Scientist: The target is the PIK helical domain of phosphatidylinositol 4-kinase STT4 from Saccharomyces cerevisiae.

Target sequence: KIEGADSNELTSDIVEATFAKDPTLAINLLQRCYSKKAEDVLVGLVAKHALMCVGSPSALDLFIKGSHLSSKKDLHATLYWAPVSPLKSINLFLPEWQGNSFILQFSIYSLESQDVNLAFFYVPQIVQCLRYDKTGYVERLILDTAKISVLFSHQIIWNMLANCYKDDEGIQEDEIKPTLDRIRER

Starting minibinder sequence: MTQEKRIKKIKEIYPDLKKVELNGYESLDKNPEVYEKLYEELSEEEIEELKEDVLEDLKEKGKEVSDEELEDLVIRMFAFLVTWDITEEEQKEN

This is the structural model for those sequences.
Amino acid sequence: KIEGADSNELTSDIVEATFAKDPTLAINLLQRCYSKKAEDVLVGLVAKHALMCVGSPSALDLFIKGSHLSSKKDLHATLYWAPVSPLKSINLFLPEWQGNSFILQFSIYSLESQDVNLAFFYVPQIVQCLRYDKTGYVERLILDTAKISVLFSHQIIWNMLANCYKDDEGIQEDEIKPTLDRIRER
Amino acid sequence: MTQEKRIKKIKEIYPDLKKVELNGYESLDKNPEVYEKLYEELSEEEIEELKEDVLEDLKEKGKEVSDEELEDLVIRMFAFLVTWDITEEEQKEN
Repeated sequence: KIEGADSNELTSDIVEATFAKDPTLAINLLQRCYSKKAEDVLVGLVAKHALMCVGSPSALDLFIKGSHLSSKKDLHATLYWAPVSPLKSINLFLPEWQGNSFILQFSIYSLESQDVNLAFFYVPQIVQCLRYDKTGYVERLILDTAKISVLFSHQIIWNMLANCYKDDEGIQEDEIKPTLDRIRER
Repeated sequence: MTQEKRIKKIKEIYPDLKKVELNGYESLDKNPEVYEKLYEELSEEEIEELKEDVLEDLKEKGKEVSDEELEDLVIRMFAFLVTWDITEEEQKEN
């Protein structure tokens, strides 16, 4: 009974003990010492103790993996969740989340909790998210932000125009143009 | 107020309401007027039930809040529930 333990692998016992003391620390350990077994344990712990984890934006990824987000009971904890980073918010606009209006709403809430000047850094990414915007939430974000910042309006229009010109070479751009027309009408 | 009664009232006030107009994480003033109208119709018992739900969550979270913060969280819990009702009703129609 001397099969060597992998000294670099987190065990379930270590993850559980660390989580009991500090959920954020356990999640940070996973990022430094990734193993599938440790991730599966943390996913279960976050799902069971979601309200203890809401102060950690990094725990959201684990929460999402561990639950079917179609239940009021599962989504309830997101009321208390700390806003996530702008980049993570934008990733929630990717196609896999477009079927869940609450995830999209949380993403918008997180992004709008940031200084509007930070939105300027992500204009190209926001414009690209229009290509996946089947529910209209990305367009709503763009229009609402444009109402409160003329500089944002200018930057978003310029970026959309650049992508329309680029798309004339065989890339589809129909998803962007309706939003561009609405911004001009403001 | 039951989910069925909320949905009926919402349709009476805003029959063309779309879920993209909603954000269940935002304050009442950033959401359609129906949220404020429904909140004003809540009984003291219903508000206390929402308050008890929020207090139970805060206990599990291990956090204490001021009375003002608690009142804000009660309002936000209500907005989440109304948004849930509207979203669930649209899924039935699809």

Colleague: All structures and outcomes here are computed predictions, not measurements, and real binding may differ.

Scientist: In round one, does N23F improve binding? The binder's loop residue Asn23 touches target Gln105 and hydrogen-bonds to its backbone.

Colleague: No, predicted binding stays about the same, so the start remains the running best. Phe23 lies against target Gln105, Ile108, Tyr137 and Arg140, perhaps just offsetting the lost hydrogen bond.

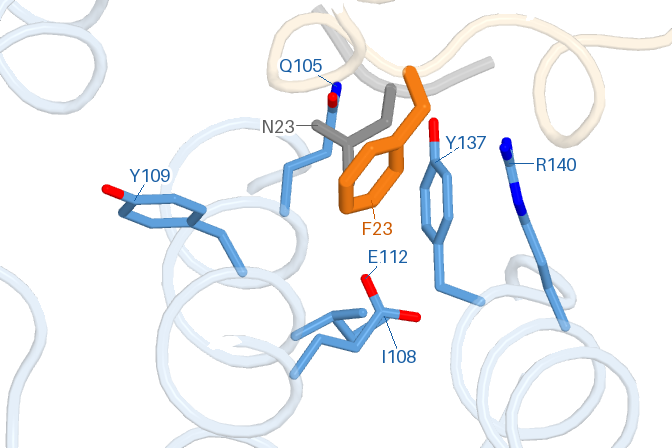
N23F near target Gln105, Ile108, Tyr137 and Arg140, with the old side chain gray, the new one orange and target residues blue. Each close-up shows one of several predicted models, with close polar atoms joined by dashes; only those that persist from model to model count as bonds in the text.

Scientist: Trp84, in binder helix 5, rests against target Ser70, Ser71, Lys72, Leu75 and Phe102. How does W84V compare with the running best?

Colleague: It is predicted to bind more weakly and is dropped. Val84 reaches only target Phe102, and the binder shifts. Valine is probably too small to cover this patch.

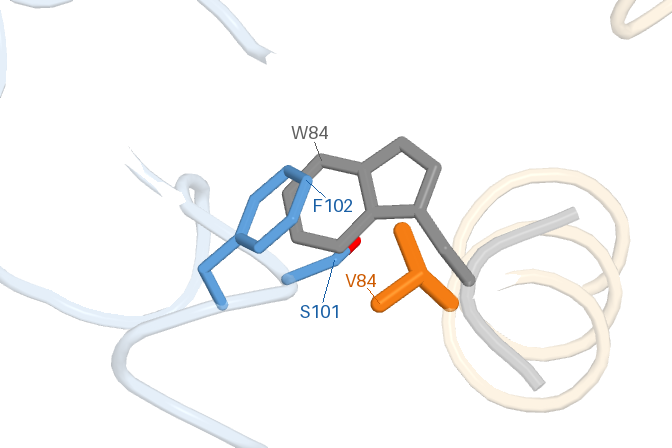
W84V near target Ser101 and Phe102, with the old binder overlaid on the new pose.

Scientist: Is E21K worth pursuing? Glu21, in binder helix 2, only grazes target Arg140.

Colleague: Yes, predicted binding is slightly better, making this the running best. Lys21 contacts target Tyr137 and Arg140 and hydrogen-bonds to the Thr135 backbone. A long side chain with a hydrogen-bond donor may suit this spot.

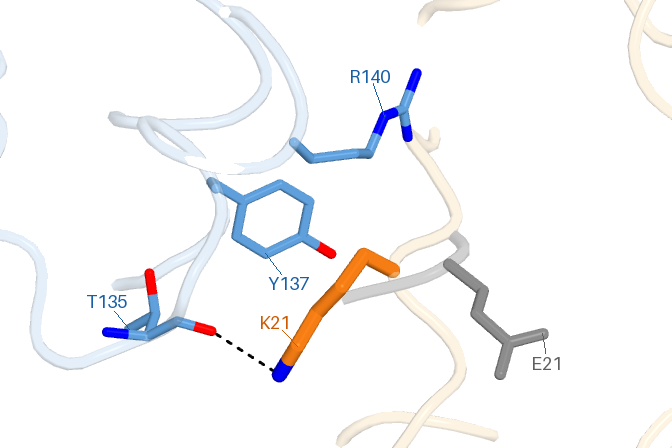
E21K beside target Thr135, Tyr137 and Arg140.

Scientist: Leu81, in binder helix 5, leans on target Lys72. Does L81N help?

Colleague: No, modelled binding is about level, so it is set aside. Asn81 still touches target Lys72 and hydrogen-bonds to His76, but binder Asp57 loses its bond to that histidine, possibly an even trade.

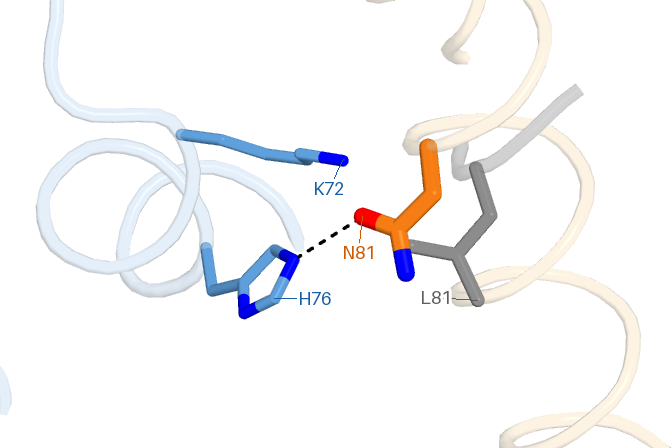
L81N beside target Lys72 and His76.

Scientist: The backbone of Leu22, in binder helix 2, hydrogen-bonds to target Tyr137, while Met77, in helix 5, touches target Leu79. Describe how L22Q/M77L binds.

Colleague: Far more weakly than the running best, by prediction, so it is dropped. No reliable bound arrangement emerges, leaving no contacts to explain the loss or separate the mutations.

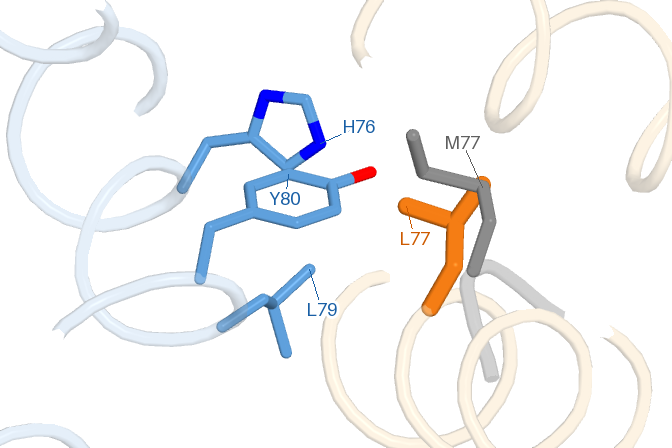
M77L with target His76, Leu79 and Tyr80.

Scientist: Is K21Q/R76V worth pursuing? Binder Lys21 meets target Thr135, Tyr137 and Arg140, and Arg76, in binder helix 5, hydrogen-bonds to the backbone of target Leu79.

Colleague: No, it is expected to bind far worse, and the running best stands. The binder cannot be placed with confidence. Both mutations remove positive charge, but either could be responsible.

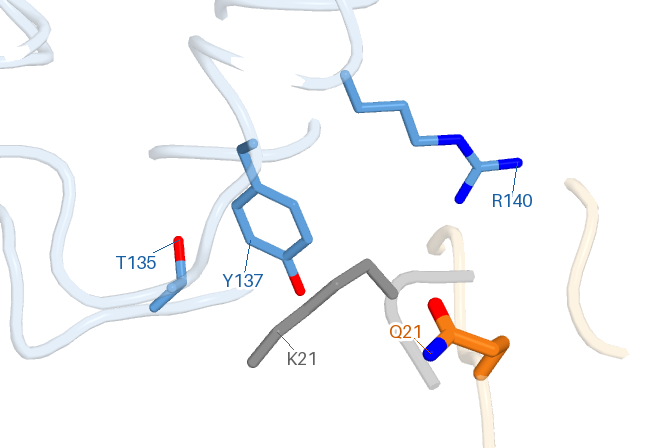
K21Q with target Thr135, Tyr137 and Arg140.

Scientist: The binder's loop residue Glu26 forms a salt bridge with target Arg140 but sits near the like-charged Glu112. Binder Leu81 touches target Lys72. Does E26K/L81N improve binding?

Colleague: Yes, predicted binding goes up, and both mutations carry forward. Lys26 hydrogen-bonds to the backbones of target Thr78 and Leu79 and lies along Gln105, Phe106 and Tyr109. Asn81 bonds to target Lys72. Since L81N alone is neutral, Lys26 likely drives the gain, replacing repulsion with bonds to backbone carbonyls.

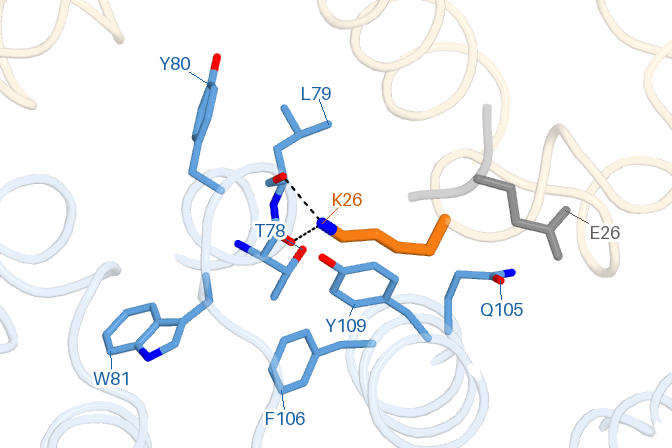
E26K among target Thr78, Leu79, Gln105, Phe106 and Tyr109.

Scientist: Binder Leu22 now touches target Gly136 and Tyr137, and binder Trp84 covers target Ser71, Lys72 and Phe102. How does L22Q/W84Y compare?

Colleague: It is predicted to bind much like the running best, which stays. Gln22 bonds to the backbone of target Thr135, and Tyr84 contacts target Lys72, Leu75 and Phe102. Another aromatic ring seems able to stand in for tryptophan, though the mutations could offset each other.

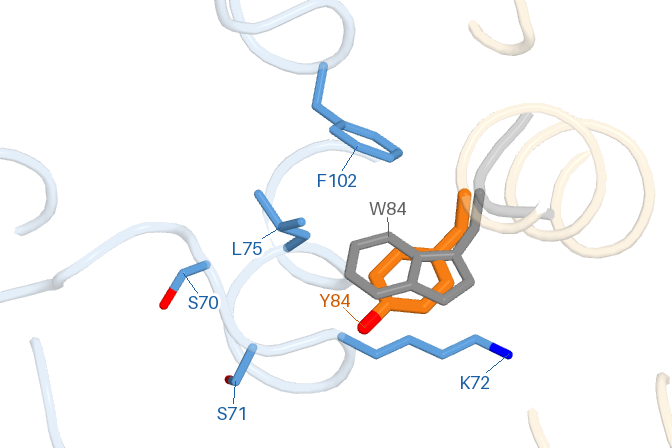
W84Y near target Lys72, Leu75 and Phe102.

Scientist: Is L22E/Y25I worth pursuing? Binder Leu22 sits on target Gly136 and Tyr137. Tyr25, in the binder's loop, touches target Thr78, Leu79, Phe102 and Gln105, hydrogen-bonding to Thr78 and the Phe102 backbone.

Colleague: No, computed binding is worse, so neither is kept. The binder shifts, Glu22 has no lasting contact, and Ile25 moves to target Ser101 and Tyr137. Losing either the leucine's packing or the tyrosine's ring and hydroxyl could unseat the loop.

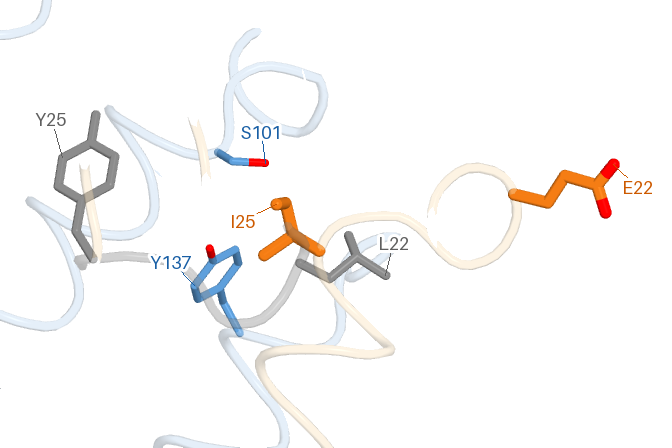
L22E/Y25I near target Ser101 and Tyr137, with the old binder overlaid on the new pose.

Scientist: Thr83, in binder helix 5, touches target Phe102. Does T83W make it bind better?

Colleague: No, it is predicted to bind worse, so threonine stays. Trp83 adds contact with target Ser101 and a hydrogen bond to Tyr137, but binder Lys26 loses its bond to target Leu79. The bulk may disturb the neighboring loop.

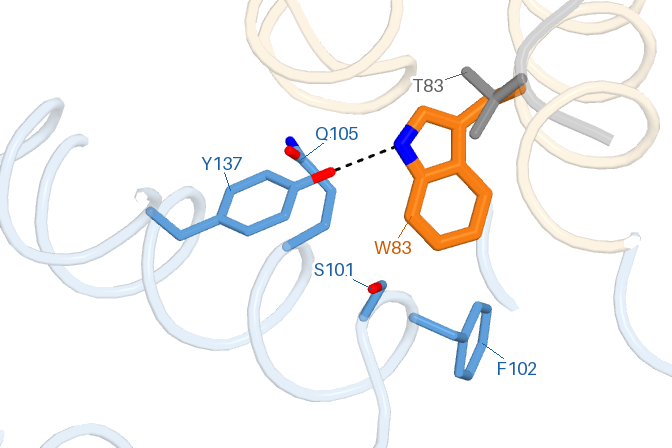
T83W beside target Ser101, Phe102 and Tyr137.

Scientist: The binder's loop residue Ser27 hydrogen-bonds to target Arg140. Describe how S27E binds.

Colleague: About as the running best does in the model, so it is not kept. Glu27 forms a salt bridge with target Arg140, but binder Leu22 comes off target Gly136 and Tyr137, which may cancel the benefit.

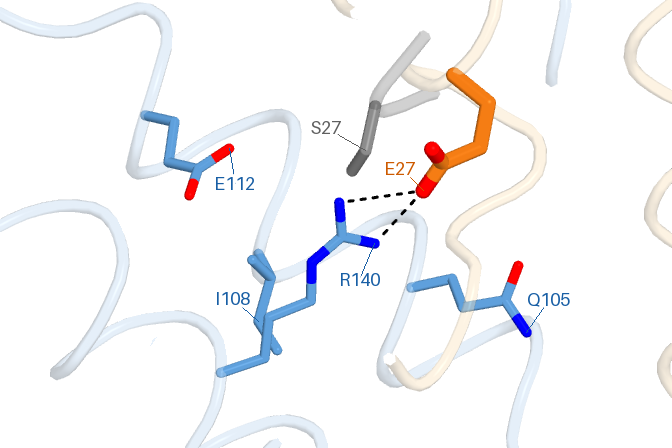
S27E near target Glu112 and Arg140.

Scientist: Lys61, in binder helix 4, lies against target Leu51 and Val54. Is K61A worth pursuing?

Colleague: Yes, it is expected to bind better and becomes the running best. Ala61 keeps only target Leu51, while binder Leu58 gains contact with target Tyr80. A small, uncharged residue may let the helix settle on this hydrophobic patch.

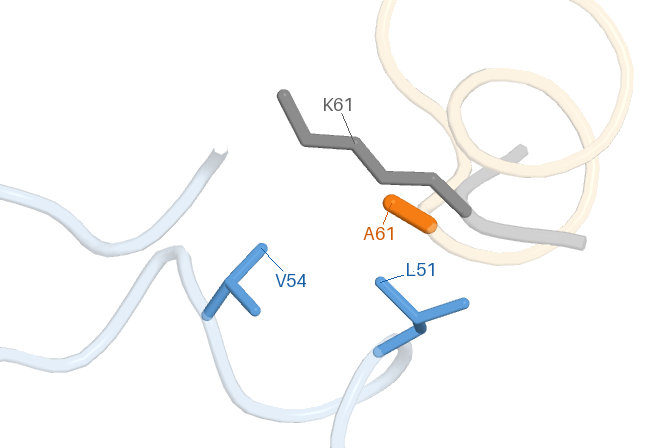
K61A beside target Leu51 and Val54.

Scientist: Does L22E/D53E help? Binder Leu22 rests on target Gly136 and Tyr137, and Asp53, in binder helix 4, just brushes target Tyr80.

Colleague: No, predicted binding falls, and the pair is dropped. Glu22 keeps only its backbone bond to target Arg140, and Glu53 hardly reaches target His76. Lost leucine packing may matter, but the Gln22 variant in round eight tolerates that, so added negative charge is another suspect.

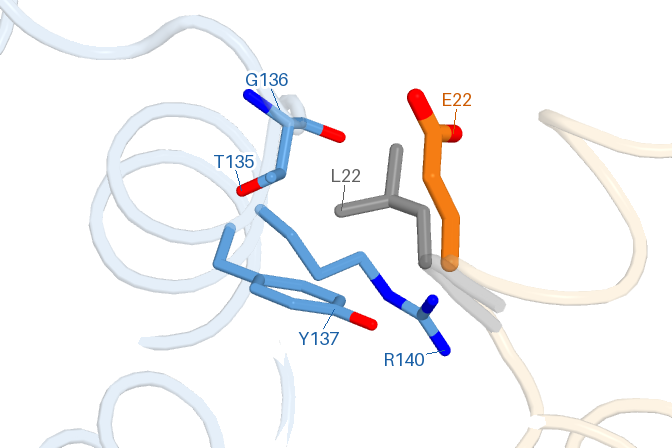
L22E near target Gly136, Tyr137 and Arg140.

Scientist: Binder Arg76 bonds to the backbone of target Leu79 and touches Tyr109, while binder Trp84 covers target Ser71, Lys72 and Phe102. How does R76I/W84R compare?

Colleague: It is predicted to bind far more weakly than the running best and is discarded. Its placement is too uncertain to read contacts from. Losing the hydrogen bond, the aromatic cover or both could account for it.

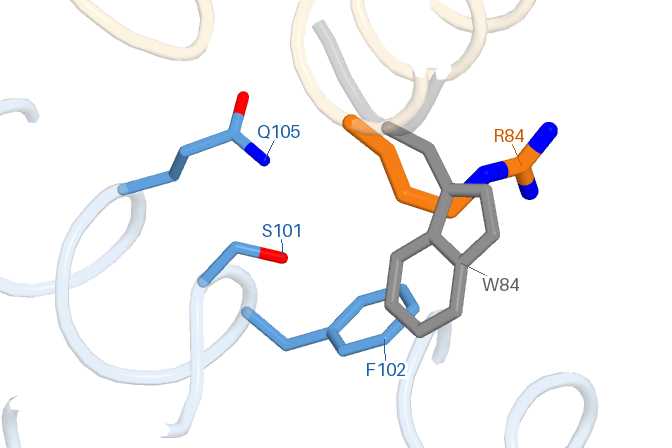
W84R near target Ser101, Phe102 and Gln105, with the old binder overlaid on the new pose.

Scientist: Binder Lys21 now hydrogen-bonds to target Ser101 and, through its backbone, to Gln105 and Tyr137. Binder Ser27 has no consistent partner. Is K21R/S27Y worth pursuing?

Colleague: Yes, modelled binding is better, giving a new running best. Arg21 touches target Thr135 and bonds to its backbone, and Tyr27 spreads over target Gln105, Ile108, Tyr137 and Arg140. Binder Lys30 also gains a salt bridge with target Asp144. The broader coverage plausibly helps, though neither mutation is tested alone.

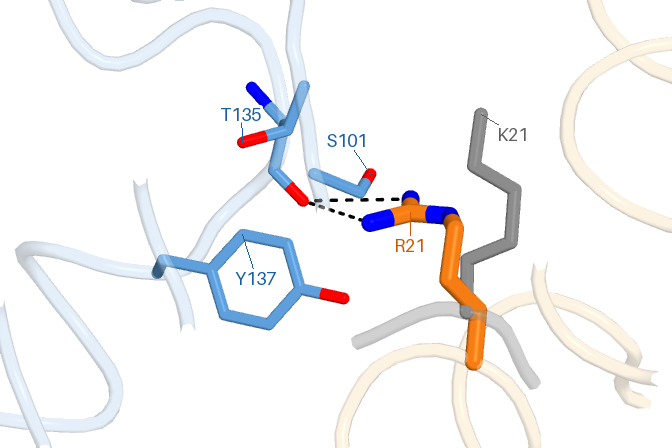
K21R near target Ser101, Thr135 and Tyr137.

Scientist: The binder's loop residue Gly24 skims target Gln105, and binder Thr83 touches target Phe102. Does G24H/T83L improve binding?

Colleague: No, it is predicted to bind worse and is left out. The His24 backbone bonds to target Gln105, and Leu83 touches target Phe102 and Gln105. However, binder Leu22 loses target Tyr137 and Arg140, and binder Tyr25 changes partners. Added bulk at either position may displace the loop.

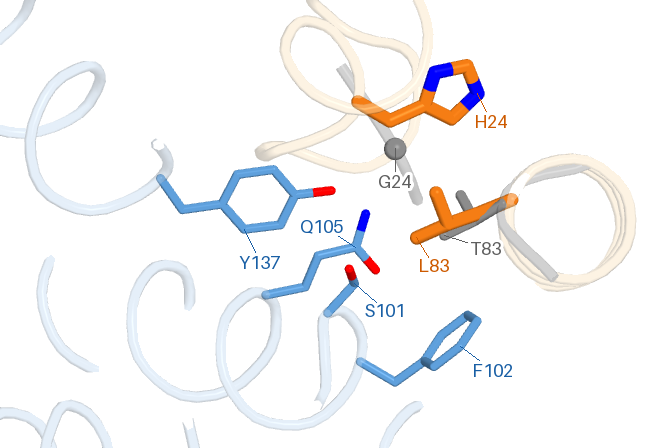
G24H/T83L near target Ser101, Phe102, Gln105 and Tyr137.

Scientist: Which design ranks highest overall?

Colleague: The one carrying E21R/E26K/S27Y/K61A/L81N, which is predicted to bind far better than the start, with a confidently modelled interface.

Its sequence: MTQEKRIKKIKEIYPDLKKVRLNGYKYLDKNPEVYEKLYEELSEEEIEELKEDVLEDLKEAGKEVSDEELEDLVIRMFAFNVTWDITEEEQKEN

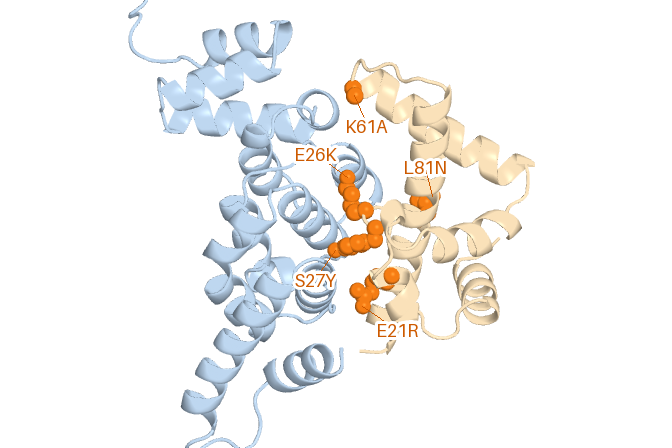
The whole final complex, with the target pale blue, the binder pale orange and side chains that differ from the start as orange spheres.

Scientist: What does this target want from a binder?

Colleague: The predictions favor long, positive side chains at binder positions 21 and 26, donating hydrogen bonds to the target backbone at Thr135 and at Thr78 and Leu79, respectively. The best design also sets tyrosines at 25 and 27 around target Gln105, and leucine at 22 against target Tyr137.

In binder helix 5, they favor a large aromatic at 84 and a small residue at 83, both on target Phe102, with hydrophobic Met77 and Phe80 covering target Leu79. In binder helix 4, alanine is preferred to lysine at 61, while Asp57 bonds to target Lys73, His76 and Tyr80.

They disfavor bulk at 83 and valine at 84. Glutamate at 22 and replacements of binder Tyr25, Arg76 or Met77 also look risky, though that evidence comes only from paired mutations. Extra contacts alone do not ensure better predicted binding, since they can come at the cost of existing ones.